Scientist: The target is the ribonuclease VapC from Actinomycetota: MIGYLDTSAFVPLLVEEPSSRACRRFWDDADAVVSSRMLYVETAAALAQAHRMARLDDSGYASSRRLLDQLWPQIEVSEVDEPLILRAAELTDSLALRGYDAVHCASAEQLEDTDLVAASGDKRLLEAWRALGVATFDTNAPESAA

The starting design is an 84-residue minibinder: MSREERRREYRRQQRRLRTLSIWLLQLLRRARGGNRREIERFRAKMEAFEAWVERNGGADPEAFEEFVEEFWRFSDRIEEREAR

Folding the sequences together gives this model.
């Protein structure tokens, strides 16, 4: 299986959440892990915001940033080029996606791989992937088959 | 299996063991009491397996997957105990 992750499936690897165990299993089950180039900055922003909101103390923030940098090299990165952005723009309209979700949606779609499973905790993104025929993993309901 | 395929599998096994070590360390940070001692014992077992994989240029794929499943069974037991 090739595993695609959006930010909601990646952050639980760095910061303990109810979905963390499912996300760790998904990562381990994948032969390759893929995501968008923008995942890094999305994740960094999420950690910085959690730190500003006091959901992470200084030590927790520092360790989550180190872990981000330990895991990042293991991700095969899909670049965000103009054809991808134009497709993502179409998906914002046709599937009612926010911009960042539309980029993840298009990024998984373009891989056109029958072994691909796309993981997220976001219901809208999961529904969009299913509508496009992309196999899904719901990180908030790991027993359900896509 | 070609020499290149064996080398690729070896590198893949090493990457997976490194990730499992990260998960085990995170579990240790959350654990309390006697569960911490059990995690340290499993860590020693993992280090021994990792050393064996290195010495042998990889484990048989079935043996490798058996160890991975052992890790997940262990991790699940600890998580259940910590949730009580």
């Amino acid at each position: 299986m090739i595993g695609y992750l959006d930010t909601s499936a990646f952050v639980p690897l760095l910061v303990e959440e109810p979905s963390s165990r499912a996300c760790r299993r998904f990562w381990d089950d994948a032969d390759a892990v893929v995501s968008s180039r923008m995942l890094y900055v999305e994740t960094a922003a999420a950690l910085a915001q959690a730190h500003r909101m006091a959901r992470l103390d200084d030590s927790g923030y520092a360790s989550s940033r180190r872990l981000l940098d330990q895991l990042w090299p293991q991700i095969e990165v899909s670049e965000v080029d103009e054809p991808l952005i134009l497709r993502a723009a179409e998906l914002t309209d046709s599937l009612a996606l926010r911009g960042y979700d539309a980029v993840h949606c298009a990024s998984a779609e373009q891989l056109e791989d029958t072994d691909l499973v796309a993981a997220s905790g976001d219901k809208r993104l999961l529904e969009a992937w299913r509508a496009l025929g992309v196999a899904t993993f719901d990180t908030n309901a790991p027993e359900s088959a896509a | 299996m070609s020499r290149e395929e064996r080398r690729r599998e070896y590198r893949r096994q090493q990457r997976r063991l490194r990730t499992l070590s990260i998960w085990l360390l995170q579990l240790l940070r959350r654990a309390r009491g006697g569960n911490r001692r059990e995690i340290e014992r499993f860590r020693a077992k993992m280090e021994a397996f990792e050393a064996w994989v290195e010495r042998n240029g990889g484990a048989d794929p079935e043996a490798f997957e058996e160890f991975v499943e052992e890790f997940w069974r262990f991790s699940d037991r600890i998580e259940e105990r910590e949730a009580r």

Where does it sit?

Colleague: Binder helices 1 and 3 cover a mostly helical site. There the target offers hydrophobic L13, W27, L67 and L71, basic R21, R24 and R25, acidic E16, D28 and D31, and polar Q70 and Q74. All structures and outcomes here are computed, so experiments might show something different.

Scientist: Tell me plainly whether R30E helps or harms binding.

Colleague: It harms predicted binding. In helix 1, R30 lies against target E16 and forms a salt bridge with it, despite sitting near target R24. Glutamate keeps no stable contact and may repel that acid. The starting design remains the parent sequence.

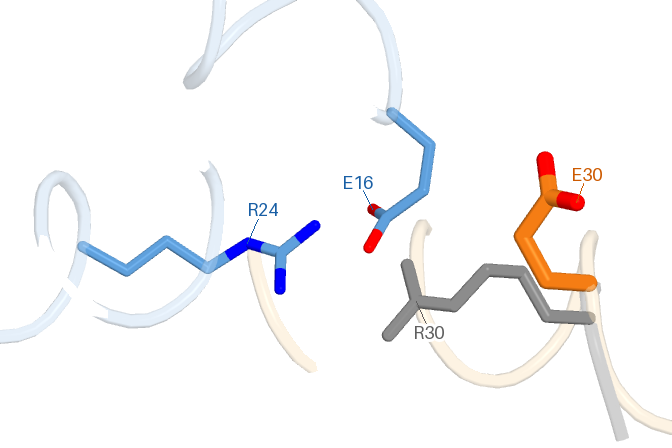
R30E near target E16 and R24, with the old side chain gray, the new one orange and target residues blue. In every panel, a dashed line is a polar contact in that particular model; the discussion ignores those that don't recur across predictions.

Scientist: How does T19S affect recognition of the target?

Colleague: Predicted recognition looks essentially the same, so threonine stays. Serine, a methyl group smaller, hydrogen-bonds to target W27 instead of Q74, and binder Q26 gains a hydrogen bond to the target's L13 backbone. It appears an even trade.

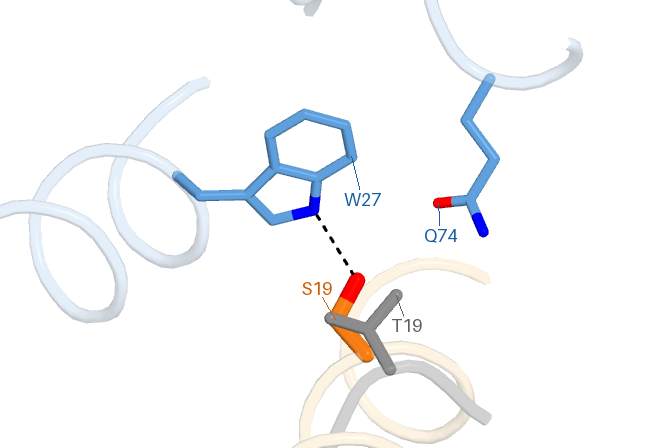
T19S with target W27 and Q74.

Scientist: What's the likely effect of E80D?

Colleague: A predicted gain in binding. In helix 3, E80 has no lasting partner, whereas aspartate forms a salt bridge with target R21. Binder D76 also gains one with target R25. The shorter acid probably positions its charge better for this basic patch. E80D enters the parent sequence.

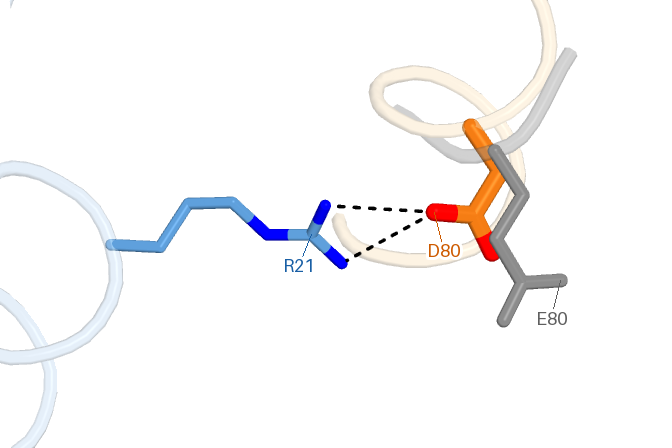
E80D with target R21.

Scientist: Do R12G and R15F together help or harm?

Colleague: They harm modelled binding and are dropped. Glycine loses the salt bridge to target D31, while phenylalanine loses a hydrogen bond to that residue's backbone and only grazes target Q74. Glycine may also loosen helix 1, but either mutation could be responsible.

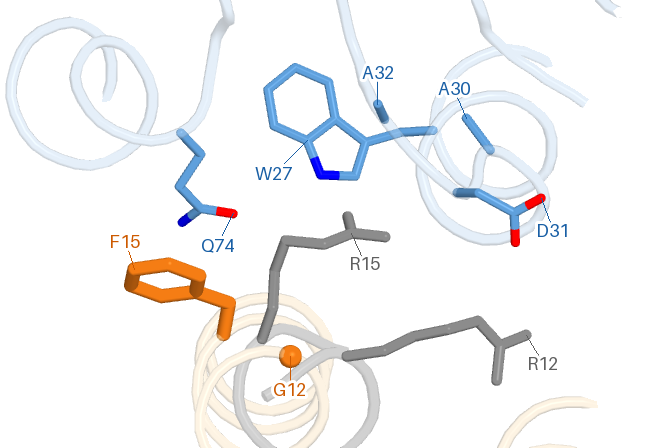
R12G and R15F with target W27, A30, D31 and Q74.

Scientist: What happens to recognition with R18Y and T19S?

Colleague: It is predicted to improve, and both join the parent sequence. Binder R18 has no regular contact, but tyrosine rests against target Q74. Serine again hydrogen-bonds to target W27, replacing threonine's packing there and its bond to target Q74. Since T19S alone changes little, the ring probably supplies the gain.

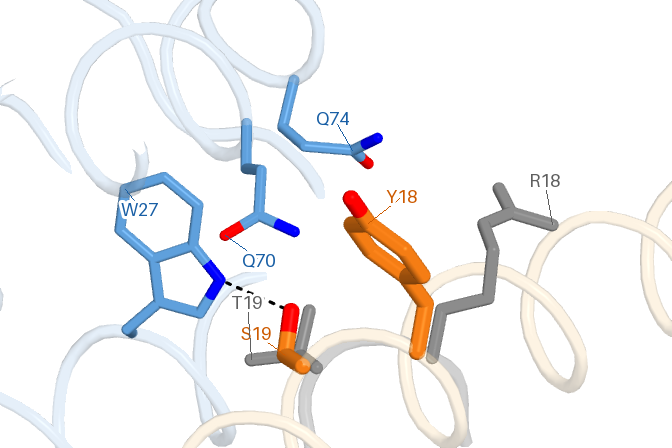
R18Y and T19S with target W27, Q70 and Q74.

Scientist: What should I expect from R16H?

Colleague: A predicted loss in binding, so arginine stays. Histidine touches and hydrogen-bonds to target D28, but the salt bridge is gone, as is the one between binder R12 and target D31. A shorter, mostly neutral side chain seems a poorer match for this acidic patch.

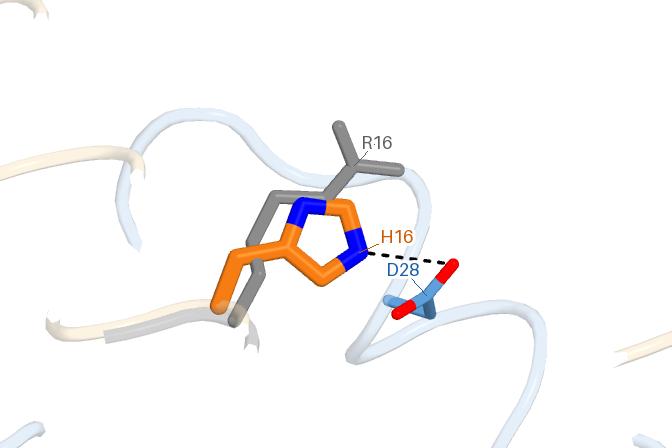
R16H with target D28.

Scientist: Does Y18F help or harm?

Colleague: Neither, really, in the predictions. Phenylalanine still lies against target Q74 and also meets Q70, suggesting that the ring matters more than the hydroxyl. Tyrosine stays.

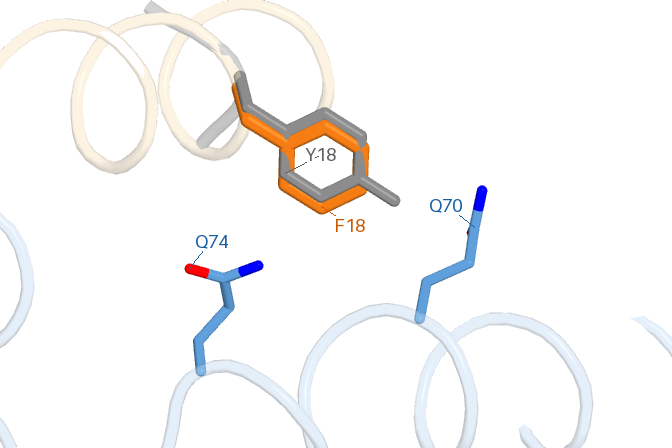
Y18F with target Q70 and Q74.

Scientist: How do R29Q and E79Q affect recognition?

Colleague: Computed recognition suffers, and neither is kept. They relieve like-charge pairings, binder R29 with target R66 and binder E79 with target E16. However, Q79 loses the salt bridge to target R24 while still touching R21. That loss may outweigh the relief, though the mutations aren't separated.

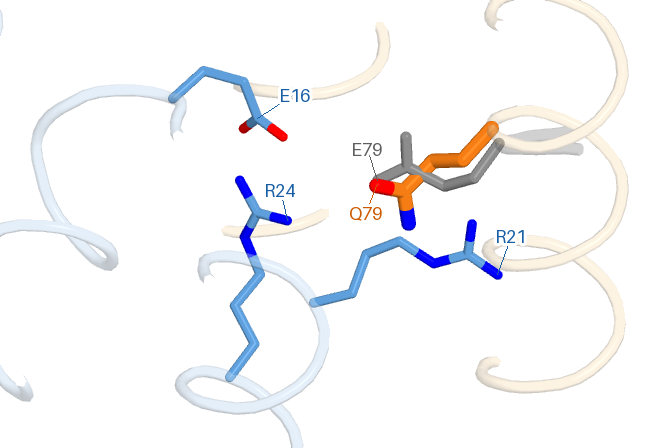
E79Q with target E16, R21 and R24.

Scientist: What's the likely effect of R30L with W72Q?

Colleague: A large predicted loss, so both are dropped. Leucine gives up the salt bridge to target E16. In helix 3, W72 spreads across target R24, R25 and D28 and hydrogen-bonds to D28; glutamine retains only the R25 packing and bonds to target D29. Binder R16 also loses its salt bridge. Both mutations plausibly contribute.

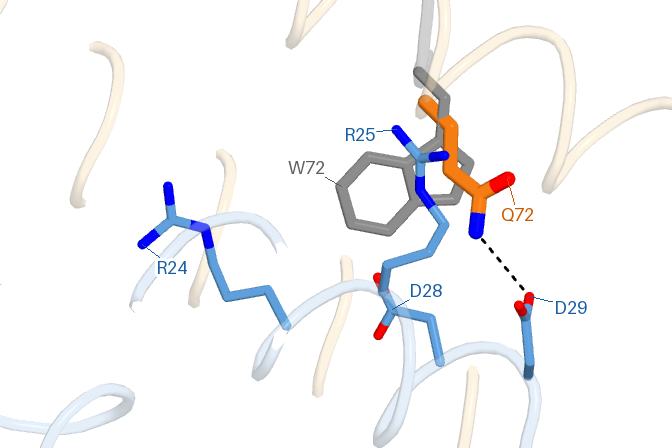
W72Q with target R24, R25, D28 and D29.

Scientist: Plainly, does W23F help or harm?

Colleague: It helps predicted binding and joins the parent sequence. This helix 1 ring keeps target L13, R24 and W27 but lets go of L71. Binder R15, Y18 and L20 gain packing, although R12 loses its salt bridge and S19 its hydrogen bond. Perhaps the smaller ring lets the helix settle more snugly.

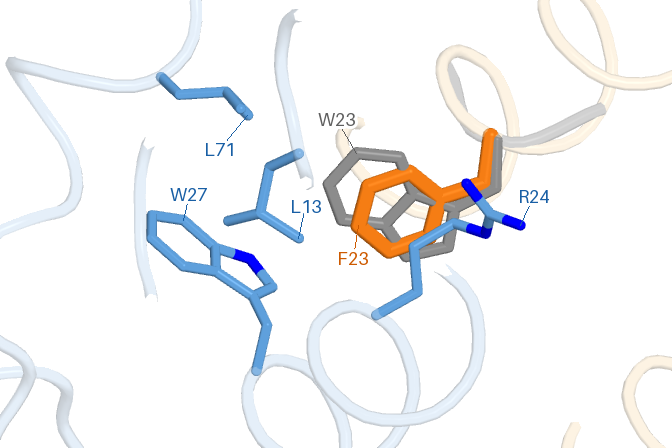
W23F with target L13, R24, W27 and L71.

Scientist: Can you help me understand recognition with R15E, F49Y and E50R?

Colleague: Modelled recognition improves, and all three carry forward. Binder position 15 stays against target Q74, trading its hydrogen bond to the target's D31 backbone for one from its own backbone to Q74. Binder R12 now bonds to the backbone of target A30 and D31, and binder S19 regains target W27. Positions 49 and 50, in helix 2, make no stable contact before or after, but no single mutation can take the credit.

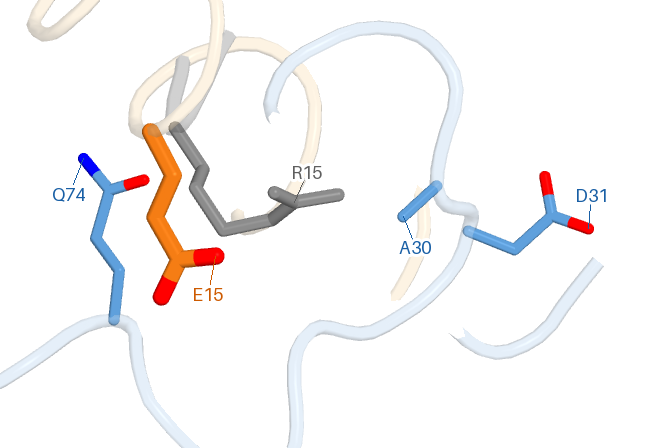
R15E with target A30, D31 and Q74.

Scientist: What's likely with Y18Q, E79Q and D80Y?

Colleague: A large loss in predicted binding, and none is kept. They remove the ring lying on target Q70 and the acids paired with target R24 and R21. Those losses may explain it, but this design cannot be placed reliably, so its new contacts are unknown.

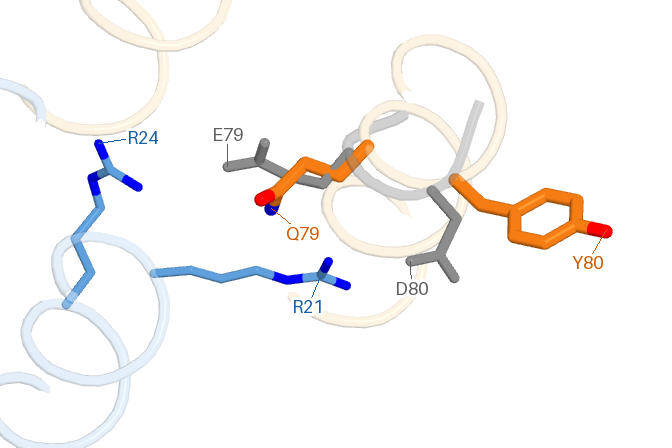
E79Q and D80Y near target R21 and R24, with the variant overlaid on the earlier design's pose.

Scientist: Does E47D help or harm?

Colleague: Neither, as modelled. This helix 2 position holds no target contact with either acid, and the parent sequence stands.

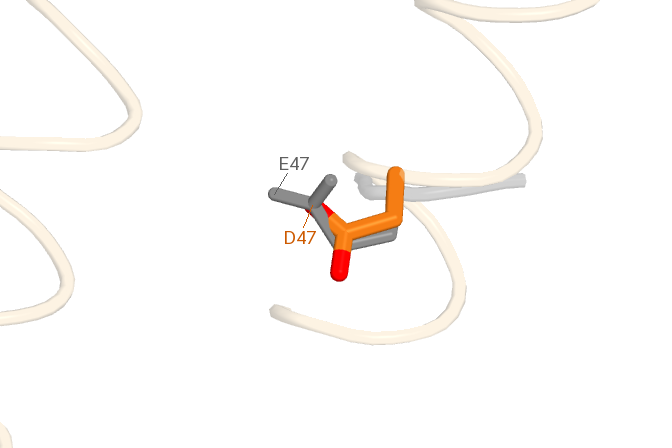
E47D, with no target residue close enough to draw.

Scientist: How does recognition respond to E15D and F23L?

Colleague: It suffers greatly in the prediction, and both are dropped. Aspartate only brushes target Q74, losing the hydrogen bond, while leucine keeps target R24 but loses L13 and W27. The binder shifts, and its R12 and I22 lose contacts too. Position 23 may need an aromatic face, though the shorter acid could also be responsible.

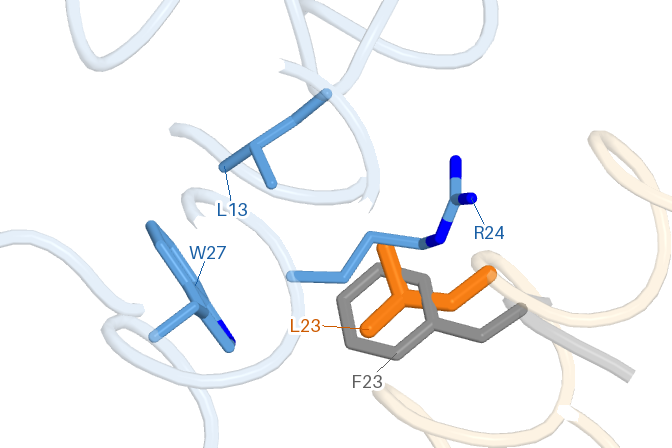
F23L with target L13, R24 and W27.

Scientist: What's the likely effect of R16Y?

Colleague: A large predicted loss, so arginine stays. The salt bridge to target D28 disappears, tyrosine finds no lasting partner, and the binder adopts a different pose. Together with R16H, this suggests that a long, positive side chain matters here.

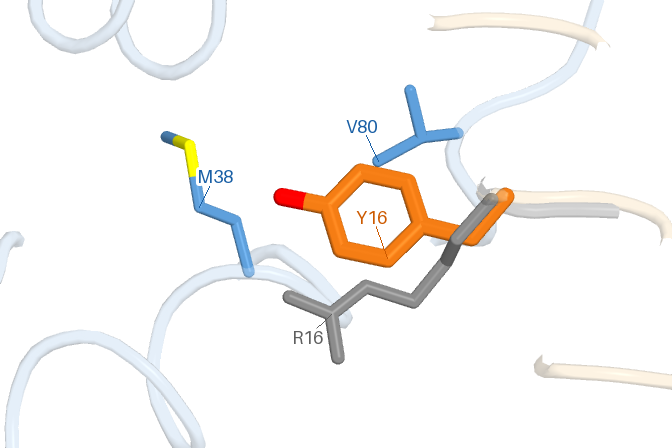
R16Y with target M38 and V80, the earlier binder overlaid on the variant's pose.

Scientist: Do L20K and D76Q help or harm?

Colleague: They harm computed binding and are dropped. Lysine turns packing against target D28 into a salt bridge, while glutamine replaces a salt bridge to target R21 with a hydrogen bond and packing. Binder I22 and F23 also lose contact with target Q70 and W27, respectively. The new charge pair apparently doesn't cover those costs.

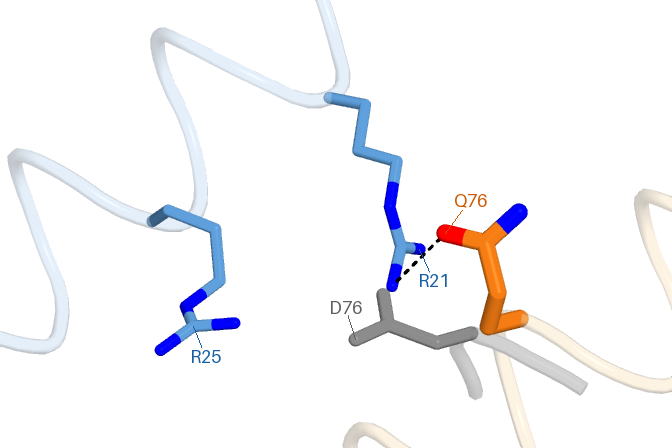
D76Q with target R21 and R25.

Scientist: What does R43L do to recognition?

Colleague: Predicted recognition looks essentially unchanged. Neither side chain engages the target from this helix 2 position, and arginine stays.

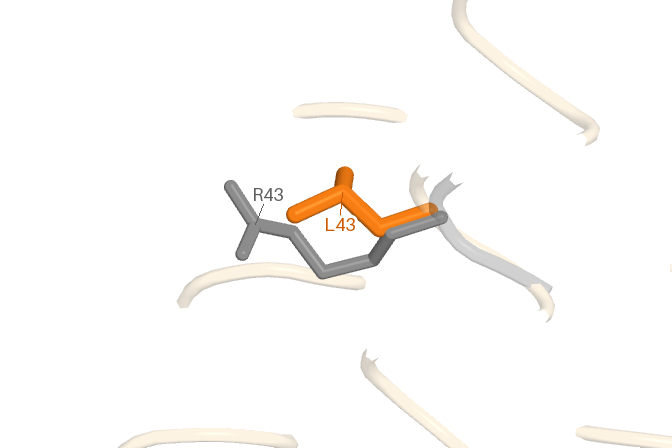
R43L, with no target residue near enough to show.

Scientist: What should I expect from Q26E?

Colleague: Likely no real change in modelled binding. Glutamine's hydrogen bond to the target's L13 backbone gives way to packing against target L67. Glutamate's side chain cannot donate that bond, but the new contact may compensate. Glutamine stays.

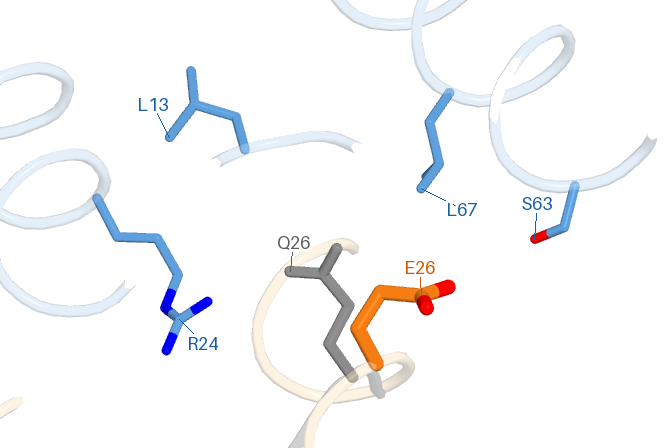
Q26E with target L13, R24, S63 and L67.

Scientist: Do R36H, E47D and V68A help or harm?

Colleague: Neither, by prediction, and none is kept. The two helix 2 positions have no stable target contact, and position 68 in helix 3 only skims target D28 with either side chain.

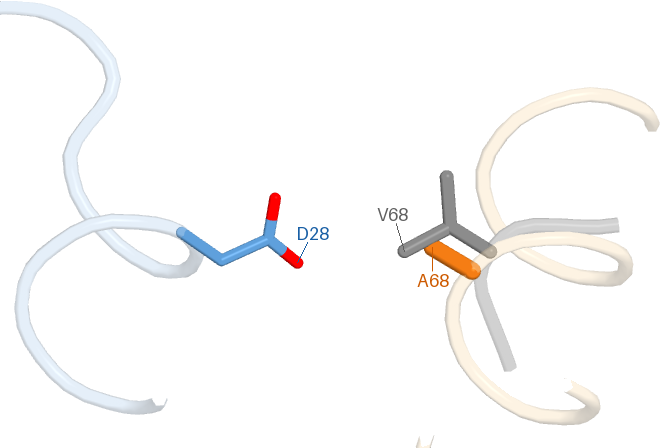
V68A with target D28.

Scientist: Which design is best overall?

Colleague: The one carrying R15E, R18Y, T19S, W23F, F49Y, E50R and E80D. It has a confidently modelled interface and is predicted to bind far better than the start: MSREERRREYRRQQERLYSLSIFLLQLLRRARGGNRREIERFRAKMEAYRAWVERNGGADPEAFEEFVEEFWRFSDRIEDREAR

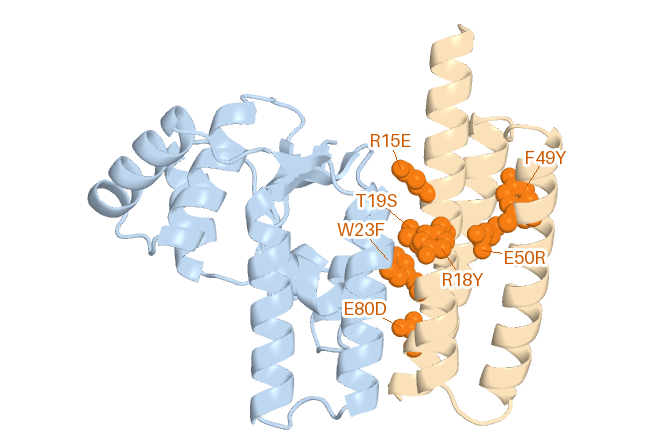
The final complex, with the target pale blue, the binder pale orange and side chains that differ from the start as orange spheres.

Scientist: So what does this target want from a binder?

Colleague: The predictions favor aromatic packing flanked by matched charges. On helix 1, they favor phenylalanine at 23 against target L13, R24 and W27, and a ring at 18 beside target Q70 and Q74. Arginines at 16 and 30 pair with target D28 and E16, with support from binder R12, E15 and S19. On helix 3, they favor W72 across target R24, R25 and D28, and acids at 76, 79 and 80 facing target R21 and R24, with aspartate preferred at 80.

They argue against replacing those arginines, neutralising the helix 3 acids or removing the rings at 23 and 72, although much of that evidence comes from combined mutations. Changes confined to helix 2 make little predicted difference.